The target is a PLAT domain-containing protein from flowering plants (Mesangiospermae), possibly just one domain of it: MVFSDEDCVYTMYVRTGSIIKGGTDSIISATLYDTYGYGVEVPDLERWGGLMEPGHNYFERGNLDIFSGRGPCLNAPVCALNLTSDGSGSGHGWYVNYVEVTTTGVHAACSQKKFEIEQWLALDTSPYSLVAFRDYCDYLDVKKSAGSSSM

The starting design is a 93-residue helical minibinder: NELEQLERLLAELEAVRDRGGSPKEILAVLERLRSPEFREVRKAAVERNPNLRQLLFQISMNMTEIRASDSRSAAKRAIAALAEFVKLFRESQ

Folding the sequences together gives this model.
Amino acid sequence: MVFSDEDCVYTMYVRTGSIIKGGTDSIISATLYDTYGYGVEVPDLERWGGLMEPGHNYFERGNLDIFSGRGPCLNAPVCALNLTSDGSGSGHGWYVNYVEVTTTGVHAACSQKKFEIEQWLALDTSPYSLVAFRDYCDYLDVKKSAGSSSM
Amino acid sequence: NELEQLERLLAELEAVRDRGGSPKEILAVLERLRSPEFREVRKAAVERNPNLRQLLFQISMNMTEIRASDSRSAAKRAIAALAEFVKLFRESQ
Repeated sequence: MVFSDEDCVYTMYVRTGSIIKGGTDSIISATLYDTYGYGVEVPDLERWGGLMEPGHNYFERGNLDIFSGRGPCLNAPVCALNLTSDGSGSGHGWYVNYVEVTTTGVHAACSQKKFEIEQWLALDTSPYSLVAFRDYCDYLDVKKSAGSSSM
Repeated sequence: NELEQLERLLAELEAVRDRGGSPKEILAVLERLRSPEFREVRKAAVERNPNLRQLLFQISMNMTEIRASDSRSAAKRAIAALAEFVKLFRESQ
């Protein structure tokens, strides 16, 4: 299907690395993309869908934090991720191991994609970027992921 | 038609930029790319030319940066990426 009005449920598993000072107090956001560049924006993971207990300190060293929320369904499985820190707070640097995304929808097959990150999101540590972008879509032929378009 | 819709969107963005509009004002106009109106145009464009997907990623990533930090440079980059998208879409007609 090229189009759907129904929401999907996106569940994200985010592993903060165990490296010294690898945890962050910054606001973490993500955009999940399909092969057509359509994105589901999650501007504050914790507020959007944090599933840990009340009072939990998200994105601390070694954490596996879980987030789940509703968003518009994509036209194809998630294959790209933009992960962003706003750099706020005194402990802004964040070392992230991976982000794993599970997508479910009514009467739709579940899909899953793991994004290996293994980088700092920090202004003062290499690569000196508050952004990690991973594009696994270019690995697959766009025509195989989409319905046929005669041209 | 789809090209006319894209050209009008780009012109509106350029007008906001040229009158000194804020990055958040530019973001508000860019959000229309996510509307149902543009969803099919974007899908058809990527199916004809998969390289256009990279420009859509660039637009979205800059929109995220505008949202996070009210970045004027991200707003400029988003408009430039849309301009290139429209140019390549026009050339593919």

The site is a patch of target strands and loops. Binder helix 4 lies across target Y33, G37, A80, N82 and F133, while helix 3 rests against target Y36 and Y38. Binder R34 and R67 both form salt bridges with target E41.

Each variant is made from the best design so far, the baseline, and compared with it. All structures and binding effects are computed rather than measured, so they may be mistaken.

## Variant 1: S60F

What does S60F, in the middle of helix 4, do?

Result: It is predicted to weaken binding sharply. Binder S60 sits against target Y33 and hydrogen-bonds to it, whereas the F60 design cannot be placed reliably. Phenylalanine lacks the hydroxyl and is probably too large for this spot.

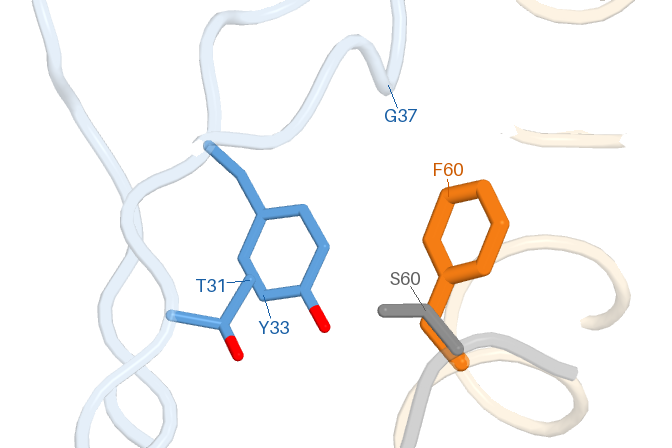
Binder S60F, with the old side chain gray, the new one orange, and target T31, Y33 and G37 blue. Only one of the repeated predictions is pictured each time, with dashes for its possible hydrogen bonds; some don't hold up in repeat predictions, and the text doesn't count them.

## Variant 2: R72P

How does R72P fare in helix 5?

Result: It ranks better and becomes the baseline. Neither side chain holds a contact with the target. Elsewhere, binder V46 gains packing against target V142, and binder T64 loses its hydrogen bond to target E41. Proline may stiffen the local backbone, but the contacts offer no clear explanation.

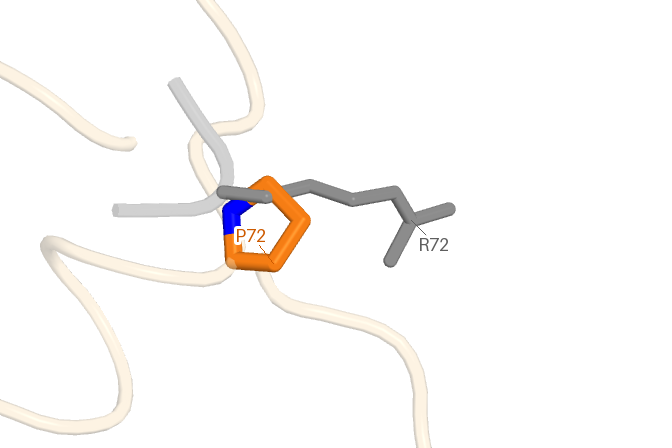
Binder R72P, with no target residue near enough to draw.

## Variant 3: R34S and L56D

What happens when R34S in helix 2 joins L56D in helix 4?

Result: Predicted affinity falls steeply, and no dependable binding arrangement emerges. In the baseline, binder R34 pairs with target E41, and binder L56 covers target G37. Losing a salt bridge could hurt, as could burying a carboxylate, but the two effects are not separated.

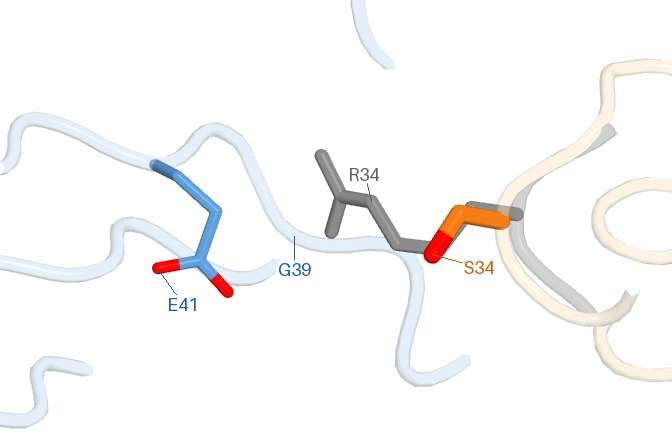
Binder R34S overlaid on the earlier pose, beside target G39 and E41.

## Variant 4: R53A

What comes of trimming a helix 4 arginine with R53A?

Result: The variant ranks far worse. Binder R53 hydrogen-bonds to both the backbone and side chain of target T35, and lies against target T35 and C137. With alanine, the binder's placement becomes uncertain, suggesting that a hold on the target's T35 loop helps anchor it.

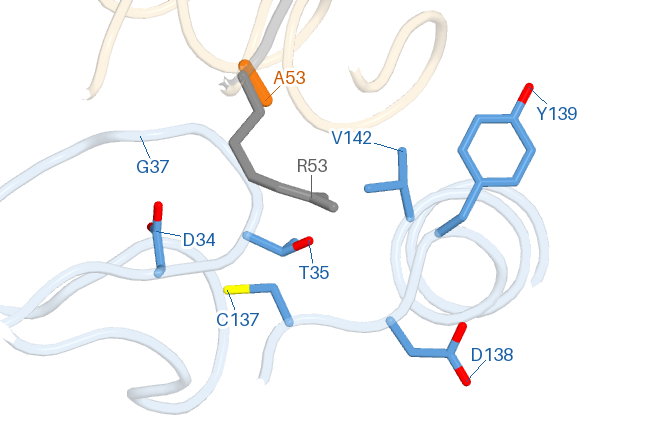
Binder R53A overlaid on the earlier pose, with target residues including D34, T35 and C137.

## Variant 5: R67Y

How does R67Y, late in helix 4, compare?

Result: It is predicted to impair binding. The salt bridge to target E41 gives way to tyrosine packing against target P43. Binder V46, P50 and R53 also lose contact with target V142, Y139 and C137, respectively. A ring seems a poor exchange for a positive charge beside the acidic E41.

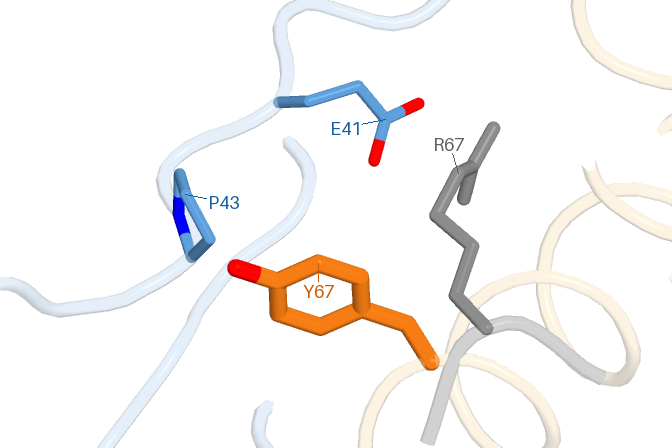
Binder R67Y beside target E41 and P43.

## Variant 6: R42M

What is the effect of R42M in helix 3?

Result: Predicted affinity rises, and R42M is carried forward. Binder R42 hydrogen-bonds to the backbone of target G37 and leans on target Y38, while M42 only grazes target Y36. Binder V46 also loses touch with target V142. These losses do not explain the gain, though a neutral side chain may be easier to shield from water.

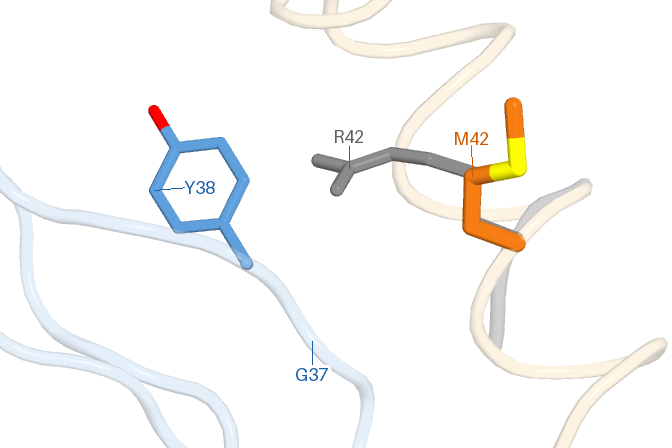
Binder R42M beside target G37 and Y38.

## Variant 7: E47Q

Does removing a helix 3 charge with E47Q matter?

Result: The ranking is essentially unchanged, so the baseline stays. Glutamate and glutamine both rest against target Y36, which suggests that this contact depends on their similar shape more than on charge.

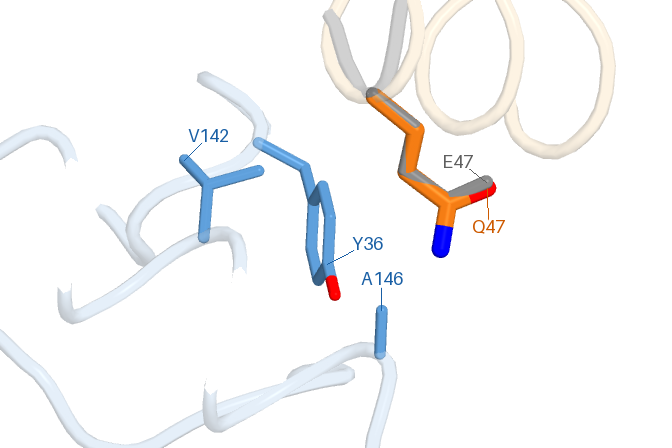
Binder E47Q with target Y36, V142 and A146.

## Variant 8: L13A and M61N

What follows from L13A in helix 1 together with M61N in helix 4?

Result: Predicted affinity holds about level, and the pair is not adopted. Binder position 13 makes no lasting target contact either way. Binder M61 packs against target N82 and F133, whereas N61 stays against N82 and hydrogen-bonds to it and to target Y33. The polar bonds may offset the lost hydrophobic contact, although L13A could have its own effect.

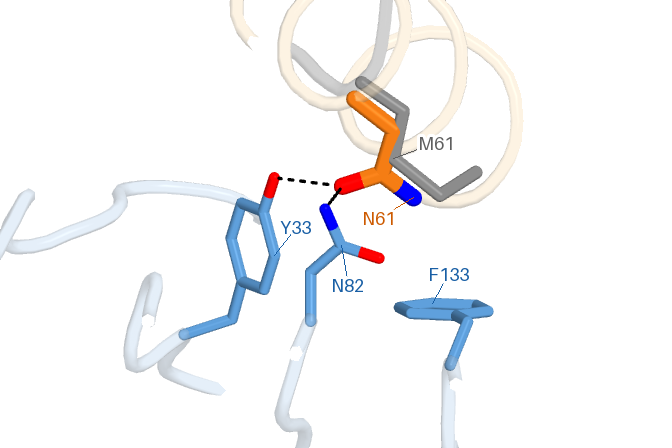
Binder M61N among target Y33, N82 and F133.

## Variant 9: N51G, R53T and Q54H

How does the start of helix 4 respond to N51G, R53T and Q54H?

Result: This variant ranks about the same and is set aside. Binder T53 loses arginine's bond to the target T35 side chain but keeps the backbone bond and packing, and also touches target Y139. Binder H54 preserves the hydrogen bond to target D135 and adds one to Y139. Binder position 51 stays out of contact, while binder R34 loses its links to target G39 and E41. The gains and losses may cancel, and in this combination position 53 can do without arginine.

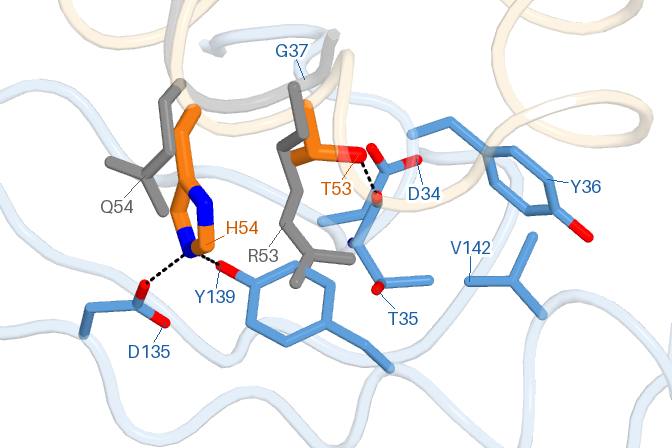
Binder R53T and Q54H, with target residues including T35, D135 and Y139.

## Variant 10: E47R and S60D

What if helix 3 takes E47R and helix 4 takes S60D?

Result: Binding is predicted to weaken greatly. Binder R47 keeps the packing against target Y36 and adds a hydrogen bond, while D60 contacts target Y33 much as serine does. Only binder R34's bond to the target G39 backbone disappears, so the contacts hardly explain the drop. One possibility is that aspartate's charge is unwelcome near target E41.

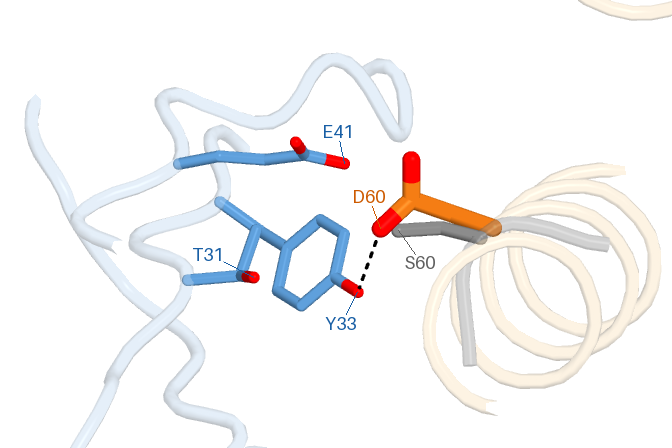
Binder S60D with target T31, Y33 and E41.

## Variant 11: S35T, M42N and T64I

How do S35T in a binder loop, M42N in helix 3 and T64I in helix 4 combine?

Result: Together they rank far worse. The binder shifts on the target, and its R34 loses the bond to the target G39 backbone. Binder position 35 remains unengaged, and N42 brushes target Y38 instead of Y36. Binder T64's faint contacts with target T31, E41, N82 and T84 become faint I64 contacts with Y33 and N82. No single substitution can be blamed.

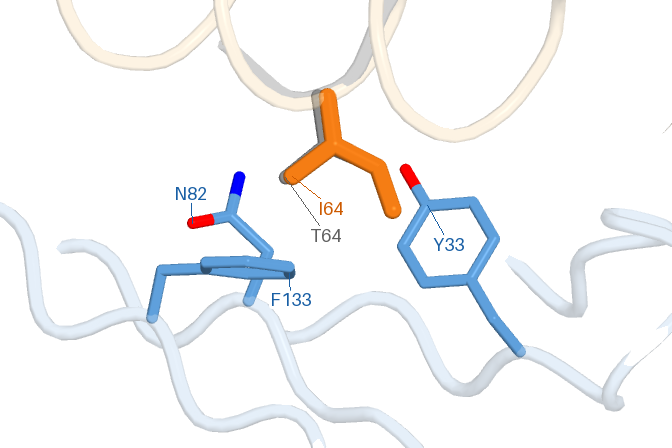
Binder T64I near target Y33, N82 and F133, with the old binder overlaid on the new pose.

## Variant 12: S35T, M61N and A68I

What about the loop substitution S35T with M61N and A68I in helix 4?

Result: The trio is predicted to strengthen binding, and all three enter the baseline. Binder I68 reaches target T84 and D86, which alanine does not. Binder N61 again trades packing against target F133 for hydrogen bonds to Y33 and N82, and binder T35 now skims target Y38.

Binder T64 also settles against target T84, and binder R67 hydrogen-bonds to target S29. On the other hand, binder E31 approaches the like-charged target E41, and binder R34 loses its bond to target G39. Broader contact at the end of helix 4 plausibly drives the gain, but A68I is not tested alone.

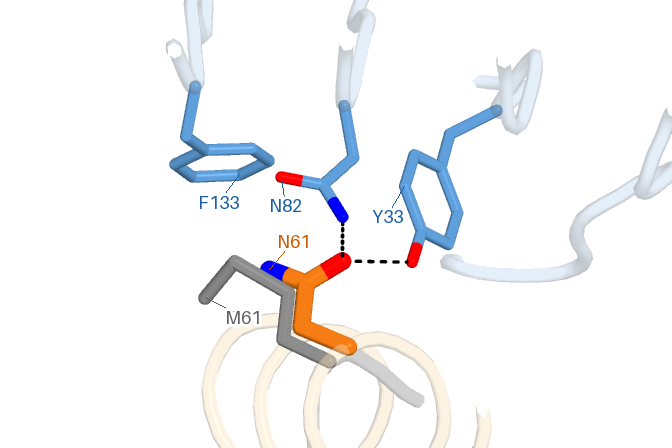
Binder M61N beside target Y33, N82 and F133.

## Variant 13: L56F and L82A

Where do L56F in helix 4 and L82A in helix 5 leave the design?

Result: Predicted affinity falls. Binder F56 keeps leucine's contact with target G37 and adds Y38, but binder M42 loses the packing it now has against Y38, and binder S60 loses its hydrogen bond to target Y33. Binder E31 also parts from target E41. The ring may crowd its neighbours, or L82A, which makes no target contact, may loosen the binder's fold.

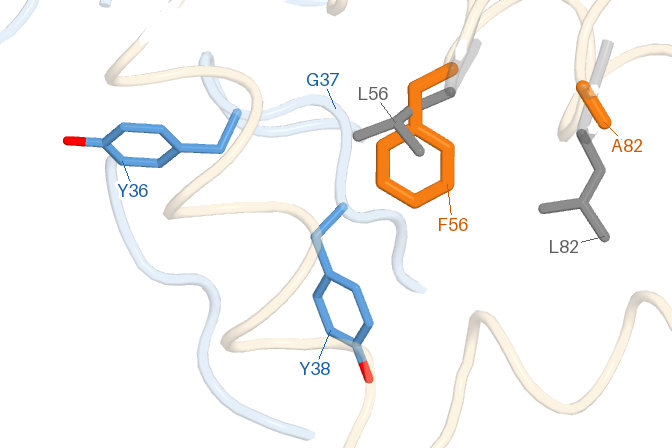
Binder L56F and L82A, with target Y36, G37 and Y38.

## Variant 14: T35W, K43N and F57W

What do T35W in the binder loop, K43N in helix 3 and F57W in helix 4 bring?

Result: They are predicted to impair binding severely, leaving no trustworthy model of the complex. In the baseline, binder F57 nestles among target Y33, G37, A80, F133 and D135. Binder K43 lies along target Y36 and N75, and binder T35 lightly meets target Y38. Tryptophan may overfill the space around F57, though either other substitution could contribute.

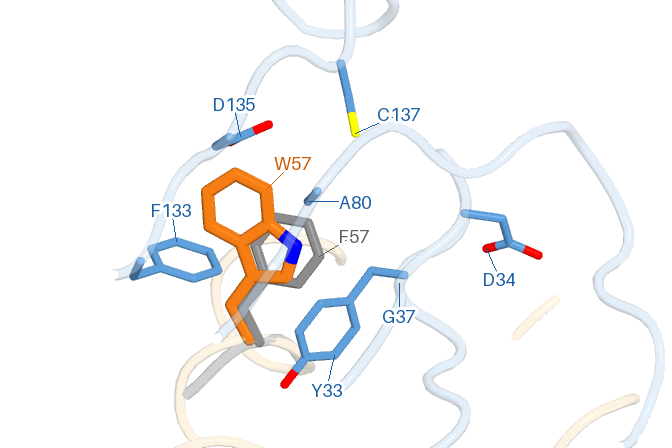
Binder F57W overlaid on the earlier pose, with target residues including Y33, A80 and F133.

## Variant 15: L6F and N51E

How do L6F in helix 1 and N51E in helix 4 perform?

Result: The pair is predicted to improve binding and is kept. Neither position engages the target steadily before or after, but binder E40 gains a hydrogen bond to target N75. The benefit is probably indirect, perhaps through core packing or helix stability.

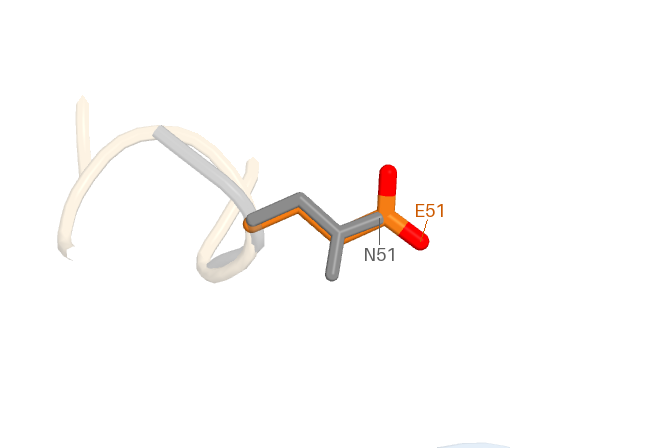
Binder N51E, with no target residue close enough to show.

## Variant 16: R34H, R48W and R53F

What happens when R34H, R48W and R53F replace arginines in helices 2, 3 and 4?

Result: The design ranks far worse and has no well-defined position on the target. Binder R48 has no stable target contact, but R34 supplies a salt bridge to target E41, and R53 hydrogen-bonds to target T35. A mostly neutral histidine and a nonpolar phenylalanine are unlikely to replace those interactions.

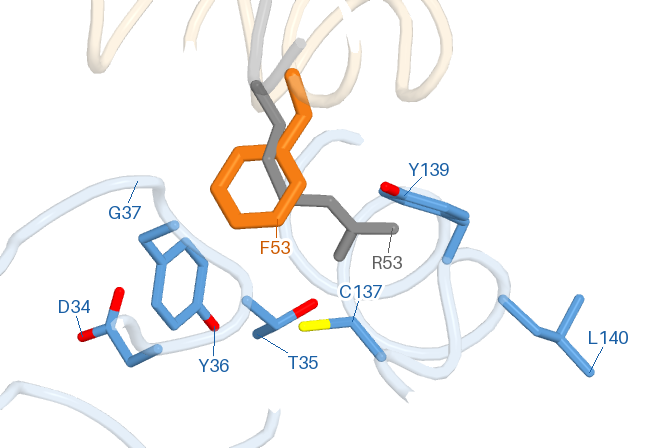
Binder R53F with target residues including T35, Y36 and L140.

## Variant 17: K43W and P50E

What comes of K43W in helix 3 alongside P50E at the start of helix 4?

Result: Predicted affinity drops sharply, and the model settles on no convincing complex. In the baseline, binder K43 contacts target Y36 and N75, and binder P50 touches target L140. Tryptophan may be too bulky, or glutamate may suit the nonpolar leucine poorly.

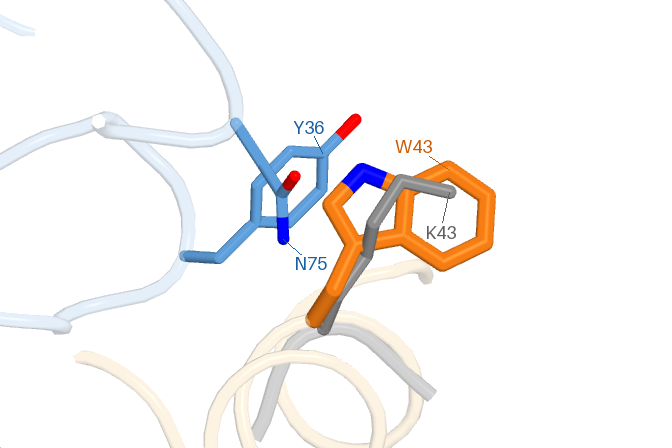
Binder K43W overlaid on the earlier pose, beside target Y36 and N75.

## The final design

Variant 15 is the overall best and ranks far better than the start. It carries L6F, S35T, R42M, N51E, M61N, A68I and R72P: NELEQFERLLAELEAVRDRGGSPKEILAVLERLRTPEFREVMKAAVERNPELRQLLFQISNNMTEIRISDSPSAAKRAIAALAEFVKLFRESQ

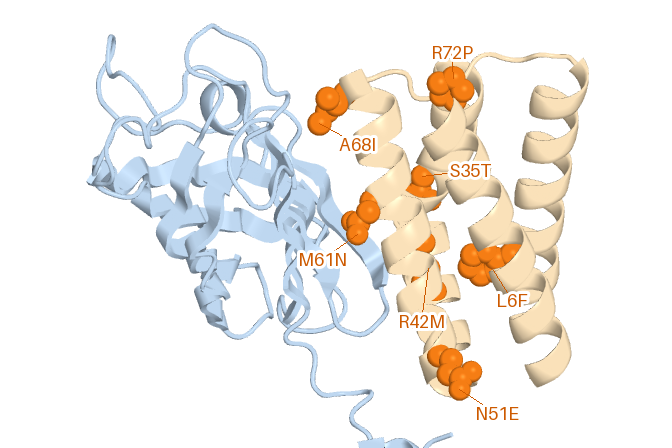
The final complex, with the target pale blue, the binder pale orange and side chains that differ from the start as orange spheres.

## What this target wants

The predictions favor a closely fitted helix 4 with a hydrophobic centre: binder F57 among target Y33, A80 and F133, and binder L56 over target G37. Beside them, small, neutral polar side chains suit target Y33 and N82, as binder S60 and N61 illustrate, though methionine also serves at 61. Binder I68 extends the packing to target T84 and D86.

Around this centre, the favored designs keep binder R34 and R67 paired with target E41. They also keep hydrogen-bonding side chains at binder 53 and 54, facing target T35 and D135. On helix 3, binder R39, M42, K43, V46 and E47 cover target Y36 and Y38, with methionine preferred to arginine at 42. Positions without target contacts, such as binder 72, can matter too.

The clearest things to avoid in the binder are phenylalanine at 60, alanine at 53 and tyrosine at 67. The predictions also disfavor variants with acidic residues at 50, 56 or 60, or bulkier aromatics at 43, 56 or 57, though that evidence comes only from combined substitutions.